# Reading a minibinder interface on an ArsR family regulator

A methionine on one of the target's helices sits amid several nonpolar side chains of the starting binder, with charged residues nearby. The target is a DNA-binding transcriptional regulator of the ArsR family from the Terrabacteria group, possibly a single domain of it, and the binder has 68 residues. Every structure and binding effect here is inferred by computation, not observed.

Target sequence: MHASTHPPAWSEDVVTLAVEVLRVLADPTRLQLAGLLLDEERSVSELAAALGKPTPAVSQHLAKMRMARLVITRKQGTSVLYRVENDHVRQLVTDAIGHVEHLLDDVPAHHRVAGES

Starting binder: QRRRRRRRSEIRLRIAFLRFLLRLDDDDYPMSEEDIMEFLEEQPDFGPEDIERFFAWFRAFMAFFRRR

Modelled complex:
Amino acid sequence: MHASTHPPAWSEDVVTLAVEVLRVLADPTRLQLAGLLLDEERSVSELAAALGKPTPAVSQHLAKMRMARLVITRKQGTSVLYRVENDHVRQLVTDAIGHVEHLLDDVPAHHRVAGES
Amino acid sequence: QRRRRRRRSEIRLRIAFLRFLLRLDDDDYPMSEEDIMEFLEEQPDFGPEDIERFFAWFRAFMAFFRRR
Repeated sequence: MHASTHPPAWSEDVVTLAVEVLRVLADPTRLQLAGLLLDEERSVSELAAALGKPTPAVSQHLAKMRMARLVITRKQGTSVLYRVENDHVRQLVTDAIGHVEHLLDDVPAHHRVAGES
Repeated sequence: QRRRRRRRSEIRLRIAFLRFLLRLDDDDYPMSEEDIMEFLEEQPDFGPEDIERFFAWFRAFMAFFRRR
């Protein structure tokens, strides 16, 4: 039986949407924002301060991420708090970084001796 | 069945909107309604109701941008 050699049964619309969502995440600033939101809800001001970027620039990134359903908001008094949408987004971001960290762990460390003479 | 078709319409609307937003990543110049209509004419299966929904999302999105 050769069923394992056929494409997944996902609809074309779902695949296309997944690609566009990944393209929104494929930006250094937006990836850093997602990372800051993995474990804690944060306001735009807190995120901007953490990244050393202007609040309007961070707000624009967050708006795109919200439209892609990568983040959601909650009101707390007069503040708006952001967090990642769900565990799927959390896992997506965590696995992307984790994979890259494994690649870096394979770099030989012979030149990294702490300057001992 | 009707619920499934409505969900597919929502997915296609979101695809179009994300593609539109990603065109703005390289530059944040204002786009005319004529430019948006030209983009929407390129989108498969977009009818008048879909165009209205797109503009509703666009207005909400632009209001969010203006407030920072």

The binder's first helix lies along target residues D13 to V24, while its first and third helices both reach that methionine, M67. Each mutant carries replacements in the binder and is compared with the baseline, the best design so far.

## 1. Positions 27, 61 and 64

What follows from D to G at position 27, F to Y at 61 and F to D at 64? The mutant is predicted to be advantageous and becomes the baseline. Y61 keeps the ring's packing against target A63 and M67 and also reaches K64. Binder D64 still touches target A63 but adds a salt bridge to R66, a plausible source of the gain. Position 27 has no lasting target contact either way.

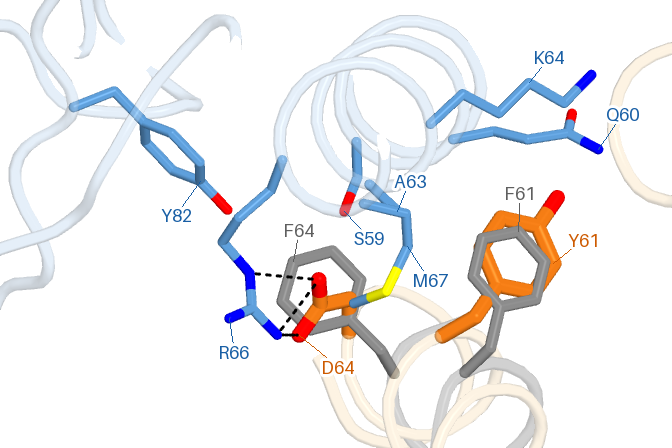
F to Y at 61 and F to D at 64 near target A63, K64, R66 and M67, with old side chains gray, new ones orange and target residues blue. Throughout, dashed lines are the polar contacts of just the one model drawn; the discussion ignores those that don't recur across predictions.

## 2. Positions 60 and 65

How do A to E at position 60 and F to A at 65 fare? They are expected to enhance affinity, and both carry forward. Where alanine only grazed target R66 and M67, E60 forms a salt bridge with the first and rests against the second. A65 gives up target S59 but retains Q60, so a large ring appears dispensable here.

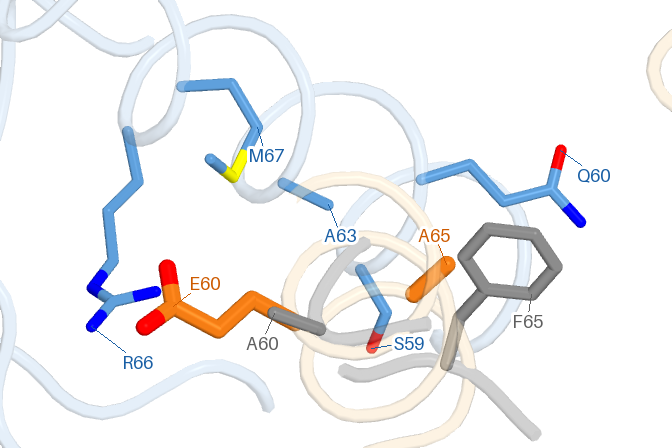
F to A at 65 and A to E at 60 beside target S59, Q60, R66 and M67.

## 3. Positions 18 and 67

What about L to S at position 18 with R to I at 67? This pair is predicted to be severely damaging. L18 nestles against target E20, V21, M67 and A68, whereas the small, polar serine hardly reaches the surface. Binder R67 lies against target V44 and V80 and hydrogen bonds to S59 and Y82; isoleucine trades all this for contact with Q60. Either loss could matter.

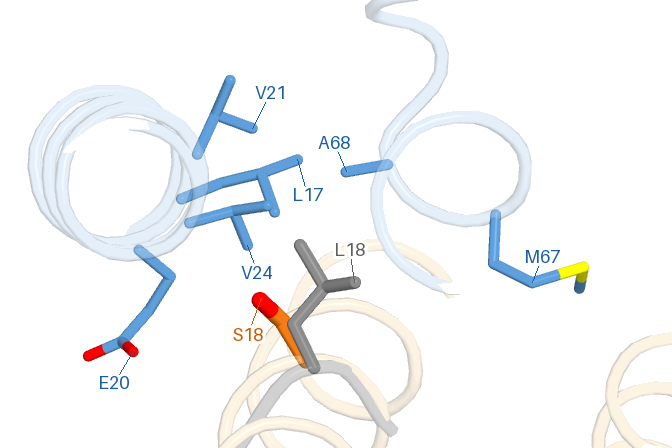
L to S at 18 among target E20, V21, V24, M67 and A68.

## 4. Positions 17 and 67

Now take F to L at position 17 and R to N at 67: what happens? Predicted affinity falls sharply. L17 touches target M67 as phenylalanine did, but the short asparagine holds none of arginine's contacts, making position 67 the likelier cause.

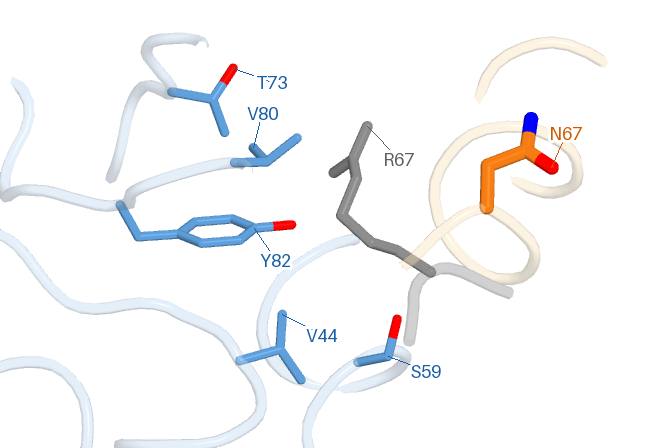
R to N at 67 with target V44, S59, V80 and Y82.

## 5. Positions 15 and 21

What do I to Y at position 15 and L to D at 21 bring? The mutant is expected to reduce affinity greatly. In the baseline, I15 meets target T16 and L17, and L21 meets M67. The mutant cannot be placed reliably, so explanation is tentative, but a carboxylate is a poor chemical match for methionine.

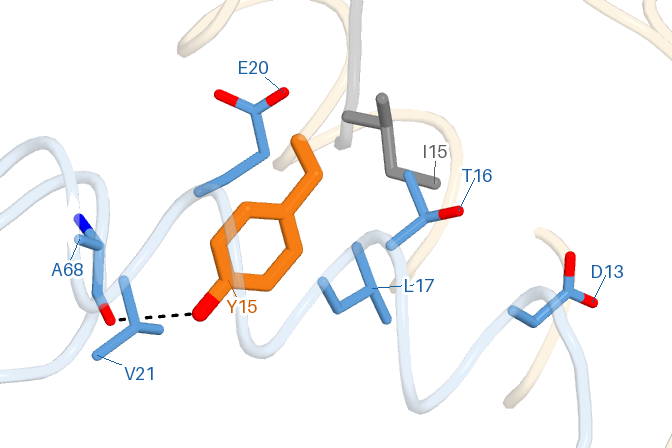
I to Y at 15 near target D13, T16, L17 and E20.

## 6. Positions 21 and 24

How does the design respond to L to V at position 21 and L to F at 24? The replacements are predicted to be damaging. The shorter V21 touches target K64 instead of M67, and F24 only brushes K64, like the leucine before it. Binder D25 also loses its salt bridge to that lysine, although Y61 gains a hydrogen bond there.

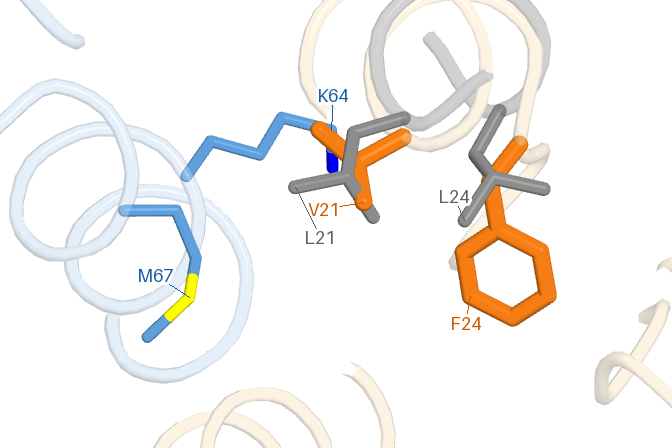
L to V at 21 and L to F at 24 beside target K64 and M67.

## 7. Positions 15, 25 and 67

Where do I to T at position 15, D to E at 25 and R to A at 67 lead? They are expected to reduce affinity. T15 only skims target T16 and L17. D25 bridges target R30 and K64, but the longer E25 keeps just the R30 bridge and approaches the like-charged target D27. Of arginine's contacts, A67 retains only the backbone hydrogen bond to target S59.

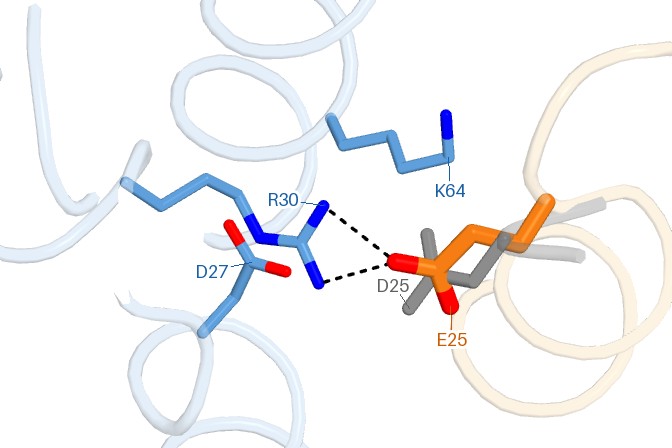
D to E at 25 among target D27, R30 and K64.

## 8. Positions 14 and 68

What comes of R to Y at position 14 and R to Q at 68? The pair is predicted to be advantageous, and this mutant becomes the baseline. Y14 preserves arginine's contact with target L17 and its hydrogen bond to the M67 backbone, while adding packing against M67. It also removes a positive charge near target R69, which may relieve repulsion. Position 68 remains marginal to the interface.

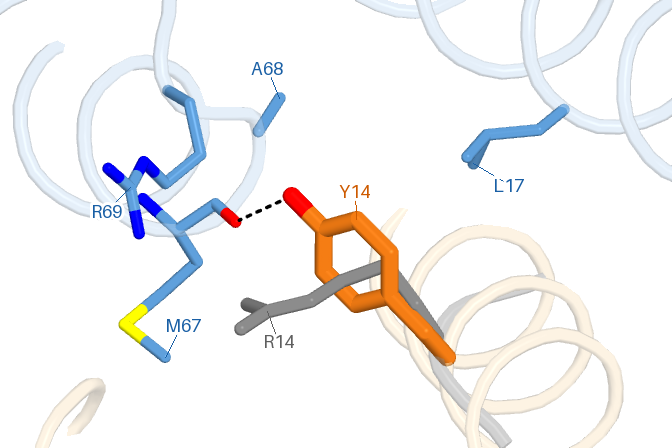
R to Y at 14 with target L17, M67, A68 and R69.

## 9. Positions 8, 15 and 67

Consider R to Y at position 8, I to R at 15 and R to E at 67: what results? A large drop in affinity is expected. Y8 forfeits a salt bridge to target D13, though R15 supplies one and hydrogen bonds to T16. E67 keeps only the backbone bond to target S59, losing V44, V80 and Y82. The new contacts apparently cannot compensate.

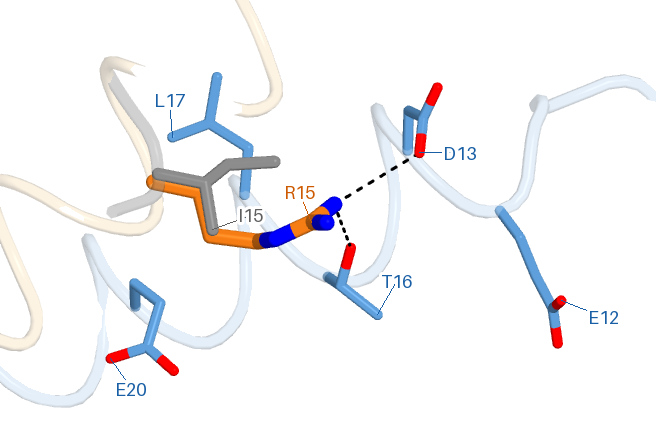
I to R at 15 beside target D13, T16, L17 and E20.

## 10. Positions 14 and 21

How about Y to I at position 14 with L to F at 21? The mutant is predicted to be highly damaging. Both original residues touch target M67, and no dependable binding arrangement emerges without them. Isoleucine cannot donate a side-chain hydrogen bond, and phenylalanine may fit the leucine's space poorly, but these remain guesses.

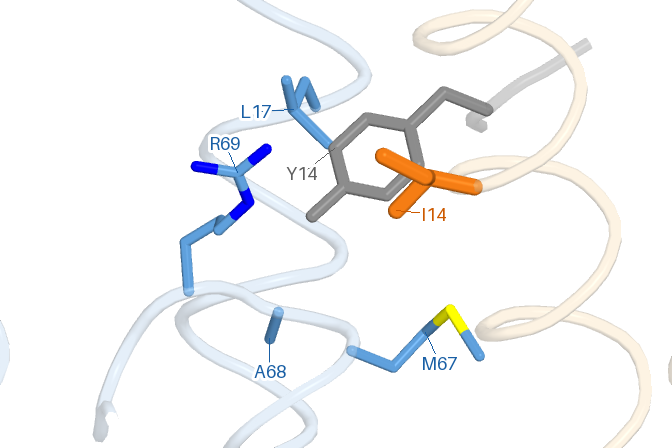
Y to I at 14 near target L17, M67, A68 and R69.

## 11. Positions 15 and 26

What is the effect of I to T at position 15 and D to E at 26? They are predicted to be tolerated, with essentially no change, and the baseline stays. T15, branched like isoleucine, here maintains contact with target T16 and L17, while neither acid at 26 engages the target. This suggests that mutant 7 suffered mainly from its other replacements.

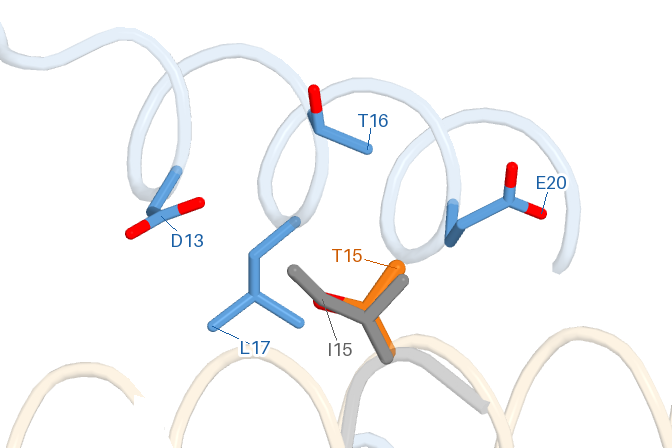
I to T at 15 beside target D13, T16, L17 and E20.

## 12. Positions 21, 25 and 61

What happens with L to V at position 21, D to Y at 25 and Y to E at 61? They are expected to reduce affinity drastically. All three original residues contact target K64, and L21 and Y61 also cover M67. The mutant's placement is uncertain, perhaps because nonpolar cover and the acid serving target R30 and K64 disappear together.

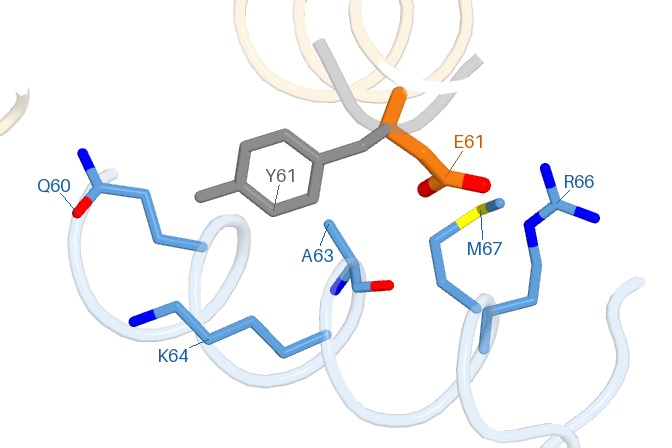
Y to E at 61, laid onto the earlier design's pose, near target A63, K64 and M67.

## 13. Positions 32 and 39

How do S to V at position 32 and F to L at 39 turn out? They are predicted to be strongly damaging. Neither position holds a target contact before or after, so direct contacts offer no explanation. The binder shifts, however, and its D25 loses the bridges to target R30 and K64. Altered packing within the binder is one possibility.

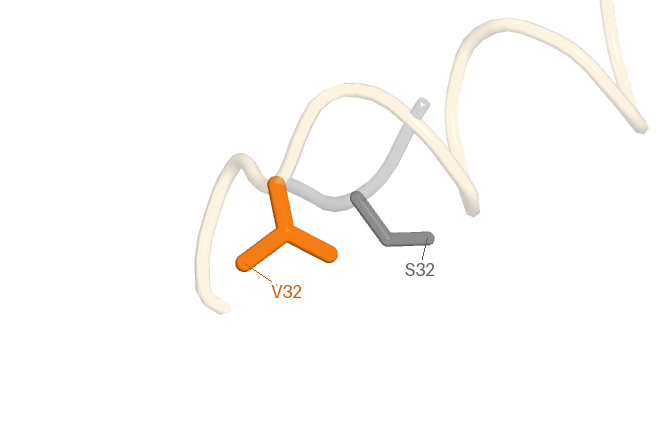
S to V at 32, with the old binder laid onto the new pose and no target residue close enough to draw.

## 14. Positions 19, 22 and 64

What do R to Y at position 19, L to W at 22 and D to W at 64 do? Affinity is expected to decline. W22 keeps target R23 and V24 and hydrogen bonds to E20, while W64 extends to target T73, V80 and Y82. Yet positions 19 and 64 surrender their salt bridges to target E20 and R66, and binder R67 leaves target V44 and V80. Extra bulk seems a poor exchange.

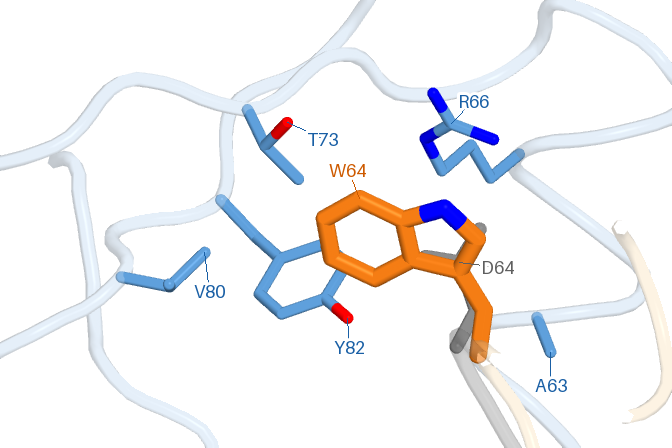
D to W at 64 among target A63, R66, T73, V80 and Y82.

## 15. Positions 8, 60 and 65

And R to N at position 8, E to Q at 60 and A to G at 65? The combination is predicted to be very damaging. The neutral amides lose the salt bridges to target D13 and R66, although Q60 of the binder still touches target M67. G65 scarcely meets the target and may loosen the helix. Nearby, binder R67 loses target V44 and Y82.

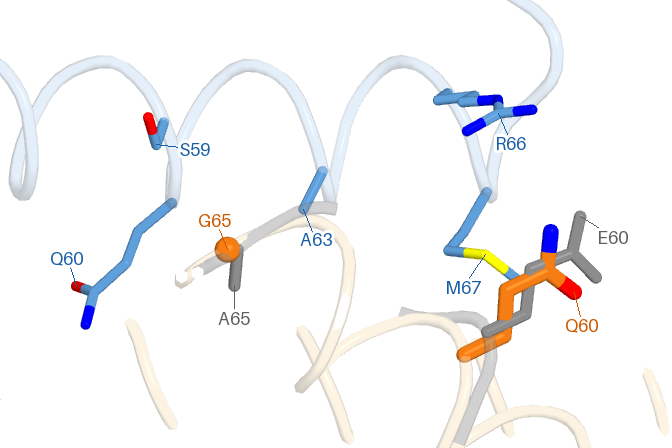
A to G at 65 and E to Q at 60 near target Q60, A63, R66 and M67.

## 16. Positions 19, 21 and 64

What follows R to F at position 19, L to M at 21 and D to E at 64? The mutant is expected to reduce affinity. M21 preserves leucine's contacts, and E64 keeps the bridge to target R66 while adding a hydrogen bond to Y82. F19 cannot pair with target E20, though binder R23 does so instead, close to the target's own R23. Lost bridges from binder R8 and D25 may also contribute.

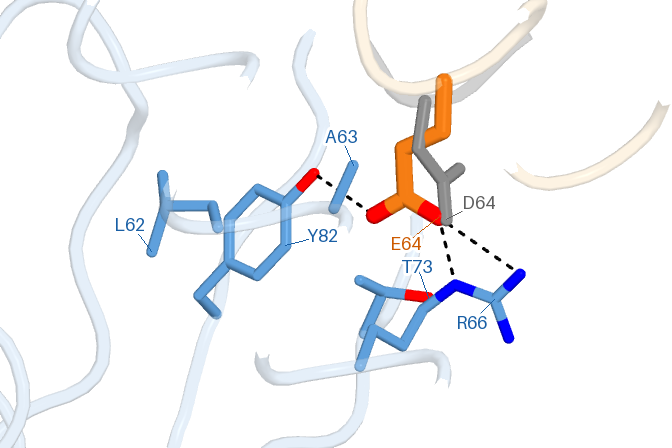
D to E at 64 beside target A63, R66 and Y82.

## 17. Positions 17 and 67

How do F to Y at position 17 and R to M at 67 perform? They are predicted to be severely damaging. Y17 still rests on target M67, but the binder's new methionine finds no stable contact, suggesting that length cannot substitute for arginine's polar tip. Binder R8 and E60 also lose their salt bridges.

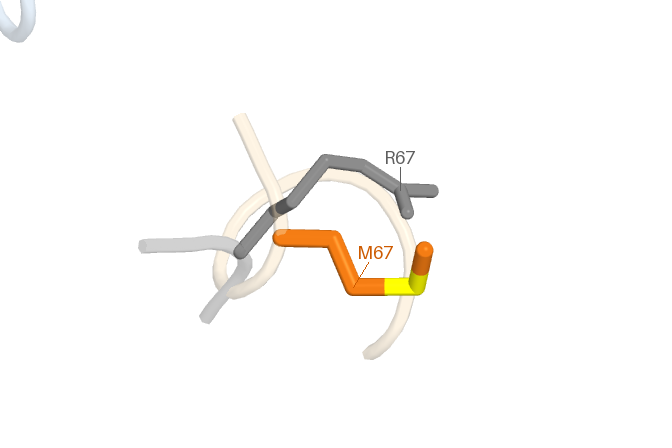
R to M at 67, with the old binder laid onto the new pose and no target residue close enough to draw.

## What the predictions favor

The best design is mutant 8, which includes the replacements of mutants 1 and 2. Its interface is modelled with confidence, and it is predicted to bind far better than the start.

Final binder: QRRRRRRRSEIRLYIAFLRFLLRLDDGDYPMSEEDIMEFLEEQPDFGPEDIERFFAWFREYMADARRQ

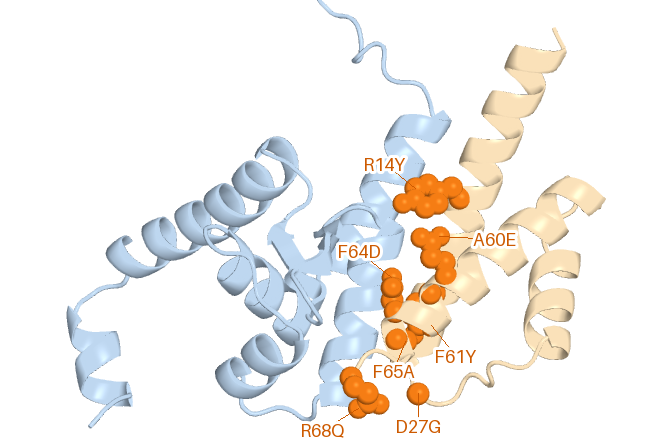
The final complex, with the target pale blue, the binder pale orange and side chains that differ from the start as orange spheres.

Because replacements always come in groups, individual preferences are inferences. The predictions favor aromatic and aliphatic cover around target M67, from binder Y14, F17, L21, W57 and Y61, with L18 and L22 lying along the neighboring target helix. Around this core they favor matched charges: binder E60 and D64 for target R66, D25 for R30 and K64, R19 for E20, and R8 and R12 for D13. Binder R67 both packs and hydrogen bonds at target V44, S59, V80 and Y82. Position 15 appears to accept isoleucine or threonine, and alanine suffices at 65.

The predictions argue against replacing binder L21 or R67, since every mutant that does so fares worse. They also discourage shrinking L18 to a polar residue, trading salt bridges for bulk, and assuming that positions away from the interface are free to change.